Side-chain replacements in a minibinder against a Staphylococcus acetyltransferase

The target is a GNAT family N-acetyltransferase from Staphylococcus.

Target sequence: MAIRKANSKELEEINRMVPDVFKSSITVDFDLSEASMRAMSKQLLQEGASYFIYSEDEVIQGFVLVDKKVDALEQKEYGFIYELYVLEAYRNQGIAEALIHFVNDYYKRHNVSEVRLNVYASNCAKNLYEKLGFRERNITMSIDI

Starting binder sequence: GPMISDAEYSRRYKDILAQFQRLLAAFDSDEYQKAIKDRGDAEFKRLSAEAKRTARRLLREIEALVAAGTKSRELFEKGQILSYLIATLLGLMT

In silico complex, binder last:
Amino acid sequence: MAIRKANSKELEEINRMVPDVFKSSITVDFDLSEASMRAMSKQLLQEGASYFIYSEDEVIQGFVLVDKKVDALEQKEYGFIYELYVLEAYRNQGIAEALIHFVNDYYKRHNVSEVRLNVYASNCAKNLYEKLGFRERNITMSIDI
Amino acid sequence: GPMISDAEYSRRYKDILAQFQRLLAAFDSDEYQKAIKDRGDAEFKRLSAEAKRTARRLLREIEALVAAGTKSRELFEKGQILSYLIATLLGLMT
């Protein structure tokens, strides 16, 4: 049981799952085509993001797509989680928590003291992130009039 | 400011979405995949600059659409999602 960087064969397997990743993270109806979802994830990789996988018995059970970013206003680096996904069959076994802890430790070892992500308020994963110590930074609010 | 109709919002949203999807498809093109192998080459720099200009324009357009607003919660949220996706791509390229 080890979390490690995905190899080229594993990247292809992950890319086939990307539409499921988008649908799990964006909990409202949206129109981006599956081809466009895959193209976006590929572009993140080509611009320097990395996939880390949780694998057991040569089976990918979950993965996270991360990149290091710079906040121009605060002039500091932070880690960013673009995608976090646990395959349905392996949910509720602590894998998402393990991936997040790995990402936090990974960036801490690289002298980066903050990790950020975006999550919709209606996505129940928000509860997990808060339990793990994430705090809200920006909130978009709306009112029907 | 006055909100725009659901029909007008939907039309502008769909146009921006279609352009964004074409931009993403360009990254899978043989032309782009060949050019990215040499990031210092003039061809890659041209393609990359063109993609950045398109993403910046689309971001301005979707942000303006979201700021104008619409009554349908579903349509408004779709605009916000598209704005997030375009901004993510643009931030990645810069």

All structures and binding outcomes here are computed predictions, not measurements.

1. Should we expect p.Gln21Glu in the binder to leave predicted binding intact, or change it? It leaves it intact. In helix 1, Gln21 rests against target Leu32 and Ser36 and hydrogen-bonds to the Ser33 backbone. Glutamate keeps all this and adds hydrogen bonds to both serine side chains, perhaps offset by the cost of partly burying a charge. The starting design remains the baseline, the best so far, on which the next step builds.

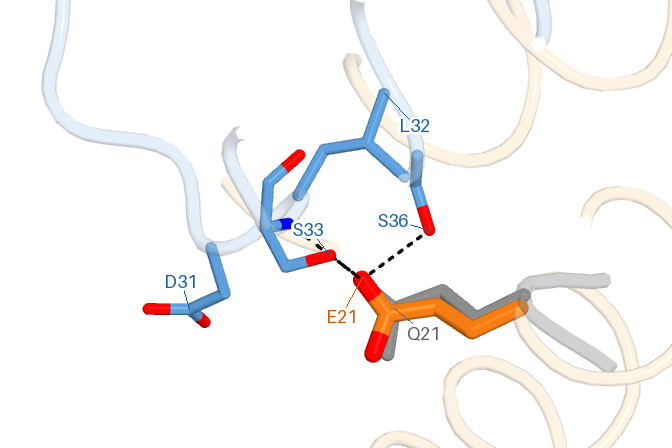
The p.Gln21Glu site, with the old side chain gray, the new one orange, and target Asp31, Leu32, Ser33 and Ser36 blue. Each close-up shows one of several predicted models, with close polar atoms joined by dashes; the text counts only contacts that most of the models share.

2. Which word fits predicted binding for p.Phe27Leu: better, worse or tied? Better. Both side chains reach from helix 1 to lie against target Gln43. Elsewhere, binder Leu24 gains target Ala39, binder Leu89 takes over from Leu85 against target Met40, and binder Tyr32 and Arg39 lose hydrogen bonds. The smaller leucine may let the helices settle more comfortably. This variant becomes the baseline.

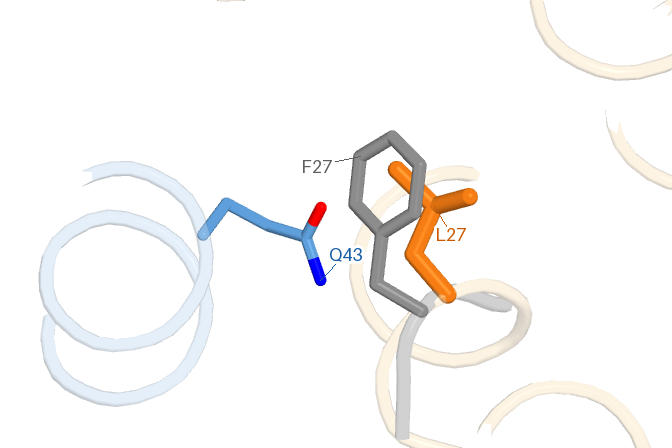
The p.Phe27Leu replacement beside target Gln43.

3. Is p.Leu92Phe predicted to strengthen or weaken binding? To weaken it greatly. Leu92, in helix 4, nestles against target Gln43, Leu44 and Glu47, whereas phenylalanine finds no stable partner. The binder shifts, losing packing at target Asp29, Asp31 and Tyr120, which suggests that the ring is too bulky here. The baseline stands.

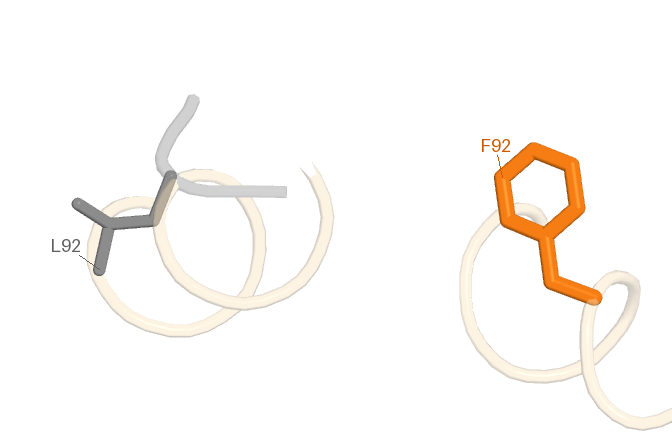
The p.Leu92Phe site, with the old binder overlaid on the new pose.

4. Should we expect p.Gln21Glu/p.Ile36Lys to preserve binding, or alter it? Predicted binding is about the same. Glu21 again adds hydrogen bonds to target Ser33 and Ser36. In helix 2, Lys36 exchanges isoleucine's packing against target Gln46 for a hydrogen bond to it and a salt bridge with target Glu47. These polar links bring no net gain, and neither replacement is kept.

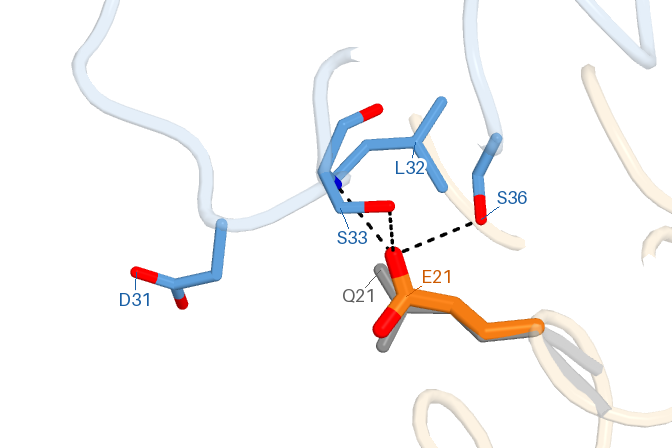
The p.Gln21Glu replacement among target Asp31, Leu32, Ser33 and Ser36.

5. Would you call p.Phe76Arg better, worse or a tie? A predicted tie. Phe76, in helix 4, has no lasting contact with the target, while arginine forms a salt bridge with target Asp144. Water competes for charged groups, which may explain why the pairing adds so little. Phe76 stays.

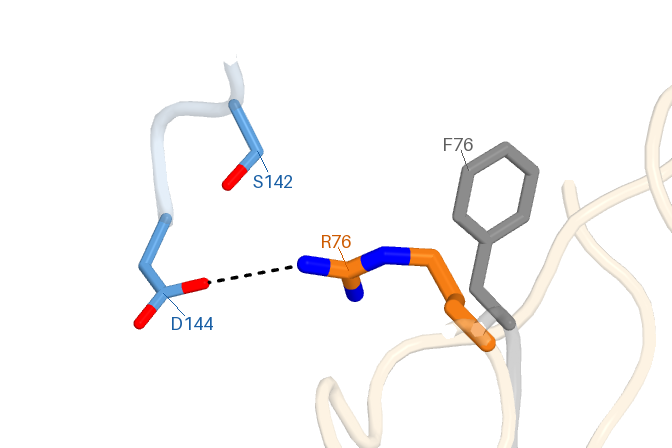
The p.Phe76Arg replacement with target Ser142 and Asp144.

6. Does p.Tyr13Lys/p.Ile81Val strengthen or weaken predicted binding? It weakens it severely. In the baseline, Tyr13 of helix 1 hydrogen-bonds to target Asp31, and Ile81 of helix 4 sits against target Ile26, Val28 and Tyr120. The variant cannot be placed reliably, so its contacts are unknown. Losing the tyrosine could matter, as could shortening the side chain on that hydrophobic patch, but this step cannot separate them. Both replacements are dropped.

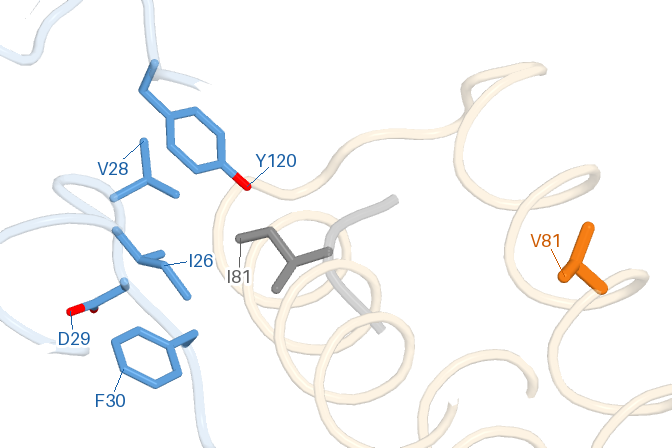
The p.Ile81Val site, overlaid on the earlier pose, with target Ile26, Val28, Asp29, Phe30 and Tyr120.

7. Will p.Ile36Phe leave modelled binding intact, or change it? It changes it, much for the worse. Ile36 leans on target Gln46, and with phenylalanine there, no dependable bound arrangement emerges. Since flexible lysine is tolerated in step 4, the trouble probably lies in fitting a broad, rigid ring. The baseline keeps Ile36.

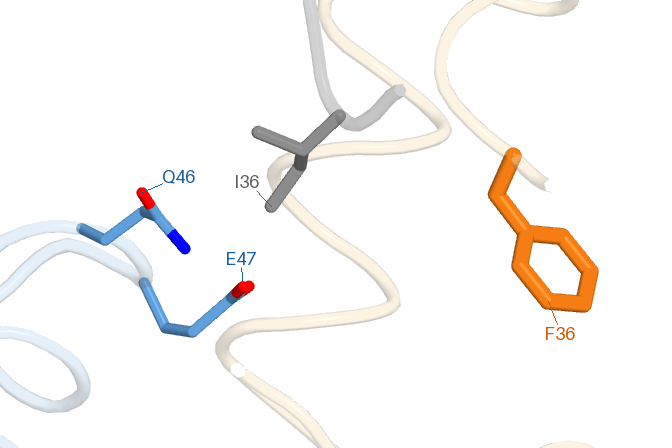
The p.Ile36Phe site, overlaid on the earlier pose, with target Gln46 and Glu47.

8. Better, worse or tied: where does p.Gln33Tyr/p.Arg39His fall? Far worse, by prediction. Gln33 in helix 2 hydrogen-bonds to target Gln46, and Arg39 in the following loop pairs with target Glu47. Neither new residue holds a steady contact. Histidine is shorter than arginine and mostly uncharged, and tyrosine is bulkier than glutamine, so either could be responsible. Neither is carried forward.

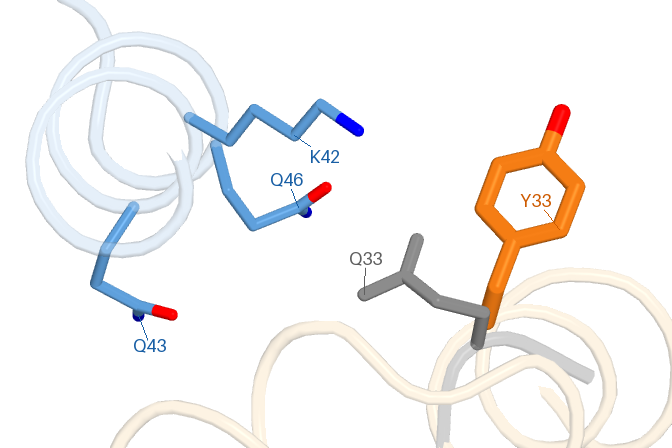
The p.Gln33Tyr replacement with target Lys42, Gln43 and Gln46.

9. Is p.Ile36Leu/p.Arg73Val expected to tighten or loosen binding? It is expected to loosen it greatly. Beforehand, Ile36 meets target Gln46, while Arg73 in helix 4 only grazes target Ser142 and Asp144. Afterwards the binder has no trustworthy placement. Leucine's different branching or valine's poor fit to helices might contribute, but these modest contacts do not explain so large a loss. The baseline is unchanged.

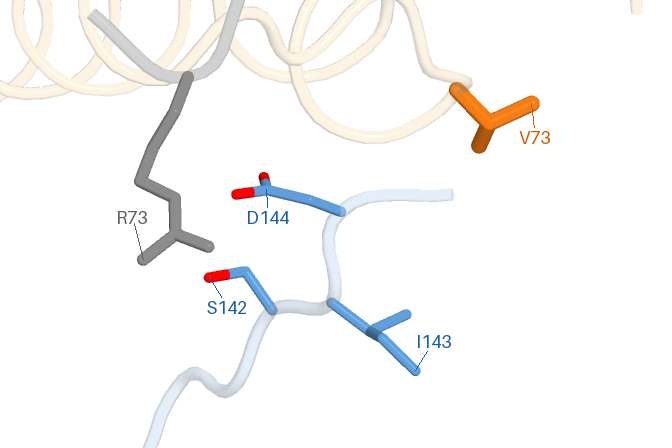
The p.Arg73Val site, overlaid on the earlier pose, with target Ser142, Ile143 and Asp144.

10. Should we expect p.Leu27Arg/p.Lys78His to leave binding as it is, or change it? Predicted binding falls sharply. Arg27 still lies against target Gln43, adding a hydrogen bond to it and a salt bridge with target Glu47. Binder Arg39, however, loses its own bridge to that glutamate, and binder Ile36 leaves target Gln46. In helix 4, Lys78 rests on target Asp29 and bridges to Asp31, whereas histidine offers only a hydrogen bond to Asp31. Competition between the arginines or the lost charge at position 78 may be to blame. Both replacements are set aside.

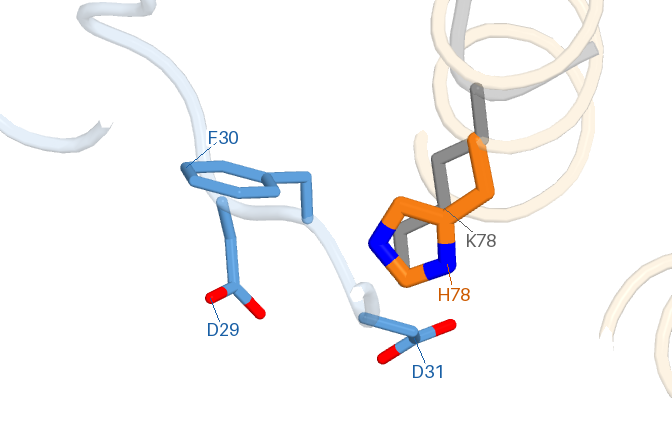
The p.Lys78His replacement beside target Asp29, Phe30 and Asp31.

11. How would you tag p.Asp41Ser/p.Leu92Ala: better, worse or tied? Better, in the predictions. Binder loop position 41 has no steady target contact before or after. Where Leu92 presses against target Gln43, Leu44 and Glu47, alanine just brushes Leu44, Glu47, Lys69 and Tyr82. Meanwhile, binder Tyr13 gains packing with target Asp31, and binder Gln21 and Arg39 gain hydrogen bonds to target Ser33 and the Gln46 backbone, respectively. Less bulk at position 92 may improve the seating, consistent with step 3, but removing the charge at position 41 could also help. Both replacements enter the baseline.

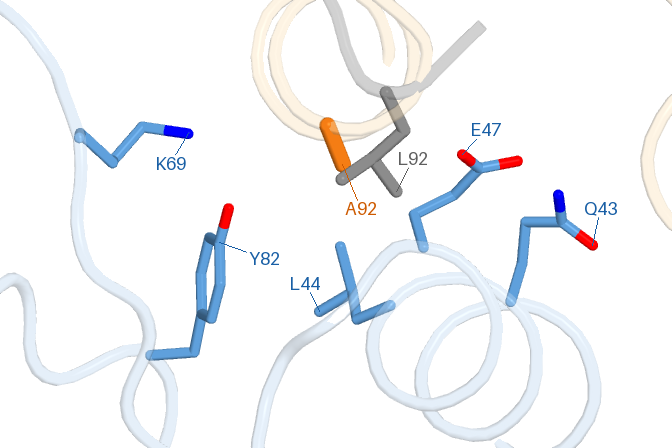
The p.Leu92Ala replacement among target Gln43, Leu44, Glu47, Lys69 and Tyr82.

12. Is p.Leu27Lys/p.Arg39Met predicted to strengthen or weaken binding? To weaken it drastically. In the baseline, Leu27 touches target Gln43, while Arg39 holds target Glu47 and the Gln46 backbone. The variant yields no convincing complex. Methionine cannot form a salt bridge, and lysine puts a charge where a hydrophobic residue has served, so either may contribute. The baseline stands.

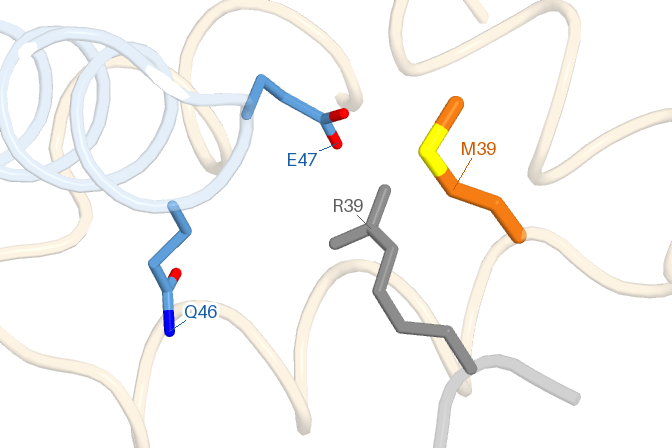
The p.Arg39Met site, overlaid on the earlier pose, with target Gln46 and Glu47.

13. Does p.Leu17Tyr/p.Leu85Tyr leave computed binding intact, or change it? It changes it, for the worse. In helix 1, Tyr17 keeps leucine's packing against target Asp31 and Leu32 and adds hydrogen bonds to their backbone. In helix 4, position 85 trades target Met40 for Phe22, Ile26 and Phe30. Yet binder Tyr13 loses its hold on target Asp31, and binder Lys78 no longer packs there, suggesting that the larger rings disturb their neighbours. Both leucines stay.

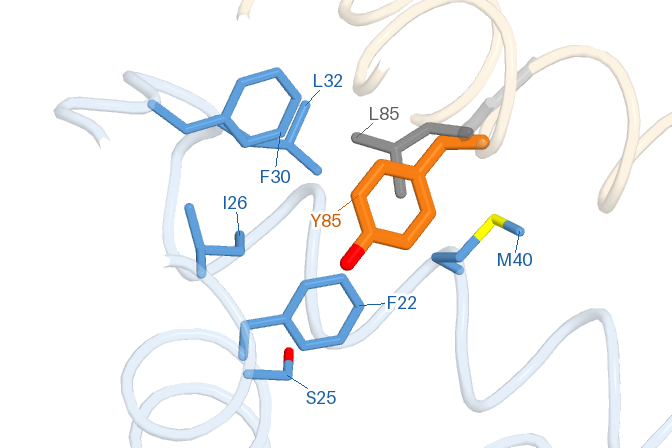
The p.Leu85Tyr replacement with target Phe22, Ser25, Ile26, Phe30, Leu32 and Met40.

14. Is p.Phe20Val better, worse or a tie? A tie in predicted binding. Phe20, in helix 1, lies against target Leu32, and the shorter valine loses that contact. It appears dispensable, possibly because binder Leu17 and Gln21 also cover that leucine. The baseline retains Phe20.

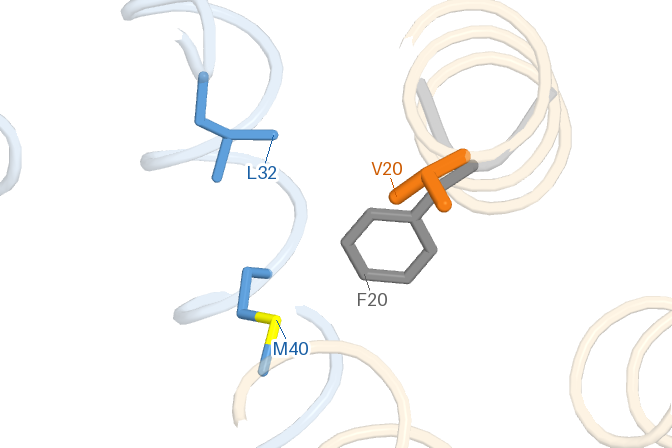
The p.Phe20Val replacement with target Leu32 and Met40.

15. Should p.Gln21Asp strengthen or weaken binding? Neither; predicted binding stays about the same. Gln21 touches target Leu32 and hydrogen-bonds to Ser33, while the shorter aspartate bonds to target Ser36 instead. Together with the glutamate variants, this suggests that several polar arrangements serve equally well. Gln21 stays.

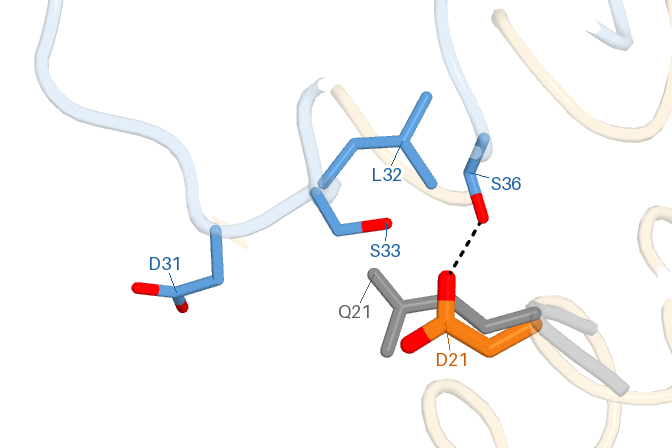
The p.Gln21Asp replacement among target Asp31, Leu32, Ser33 and Ser36.

16. Should we expect p.Gln80Ser/p.Tyr84Leu to leave binding intact, or change it? It is predicted to stay intact. In helix 4, serine gives up Gln80's faint contact with target Thr140, and leucine only skims target Asn118, where Tyr84 packs. Binder Tyr13 also loses packing with target Asp31. These contacts seem to matter little here, and the baseline is retained.

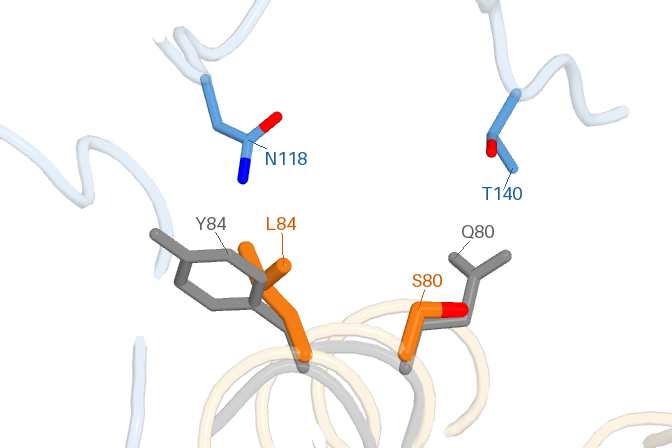
The p.Gln80Ser/p.Tyr84Leu replacements with target Asn118 and Thr140.

The best design of the series is the step 11 variant, p.Phe27Leu/p.Asp41Ser/p.Leu92Ala relative to the start. Its predicted binding is far better than the starting design's, and its interface is modelled with confidence.

Final binder sequence: GPMISDAEYSRRYKDILAQFQRLLAALDSDEYQKAIKDRGSAEFKRLSAEAKRTARRLLREIEALVAAGTKSRELFEKGQILSYLIATLLGAMT

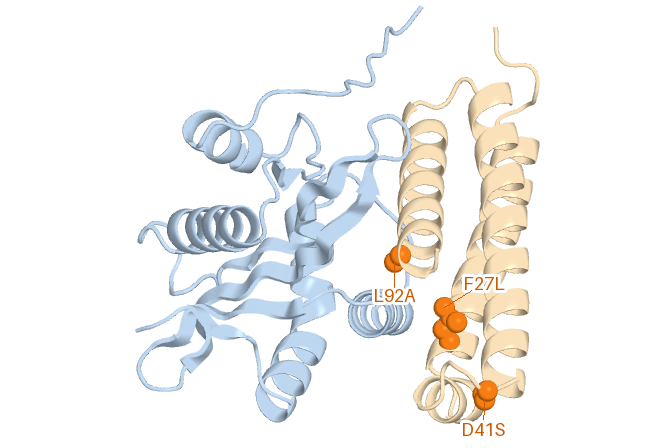
The whole final complex, with the target pale blue, the binder pale orange, and side chains that differ from the start as orange spheres.

What, then, does this target want from a binder? The predictions favor moderately sized hydrophobic side chains along helices 1 and 4: Leu17 against target Leu32, Leu24 and Leu85 against target Met40, Leu27 against target Gln43, and Ile81 on the patch around target Ile26 and Val28. They also favor polar partners on either side, with binder Tyr13 and Lys78 at target Asp31, and binder Gln33 and Arg39 at target Gln46 and Glu47, although that evidence comes from paired replacements. A small residue at binder position 92 is favored alongside Ser41.

Binder positions 20, 21, 76, 80 and 84 tolerate the replacements tried. The predictions argue against phenylalanine at 27 and especially at 36 or 92, and less certainly against a positive charge at 27 or tyrosines at 17 and 85. Extra hydrogen bonds and salt bridges do not by themselves improve predicted binding, particularly when existing contacts are lost in exchange.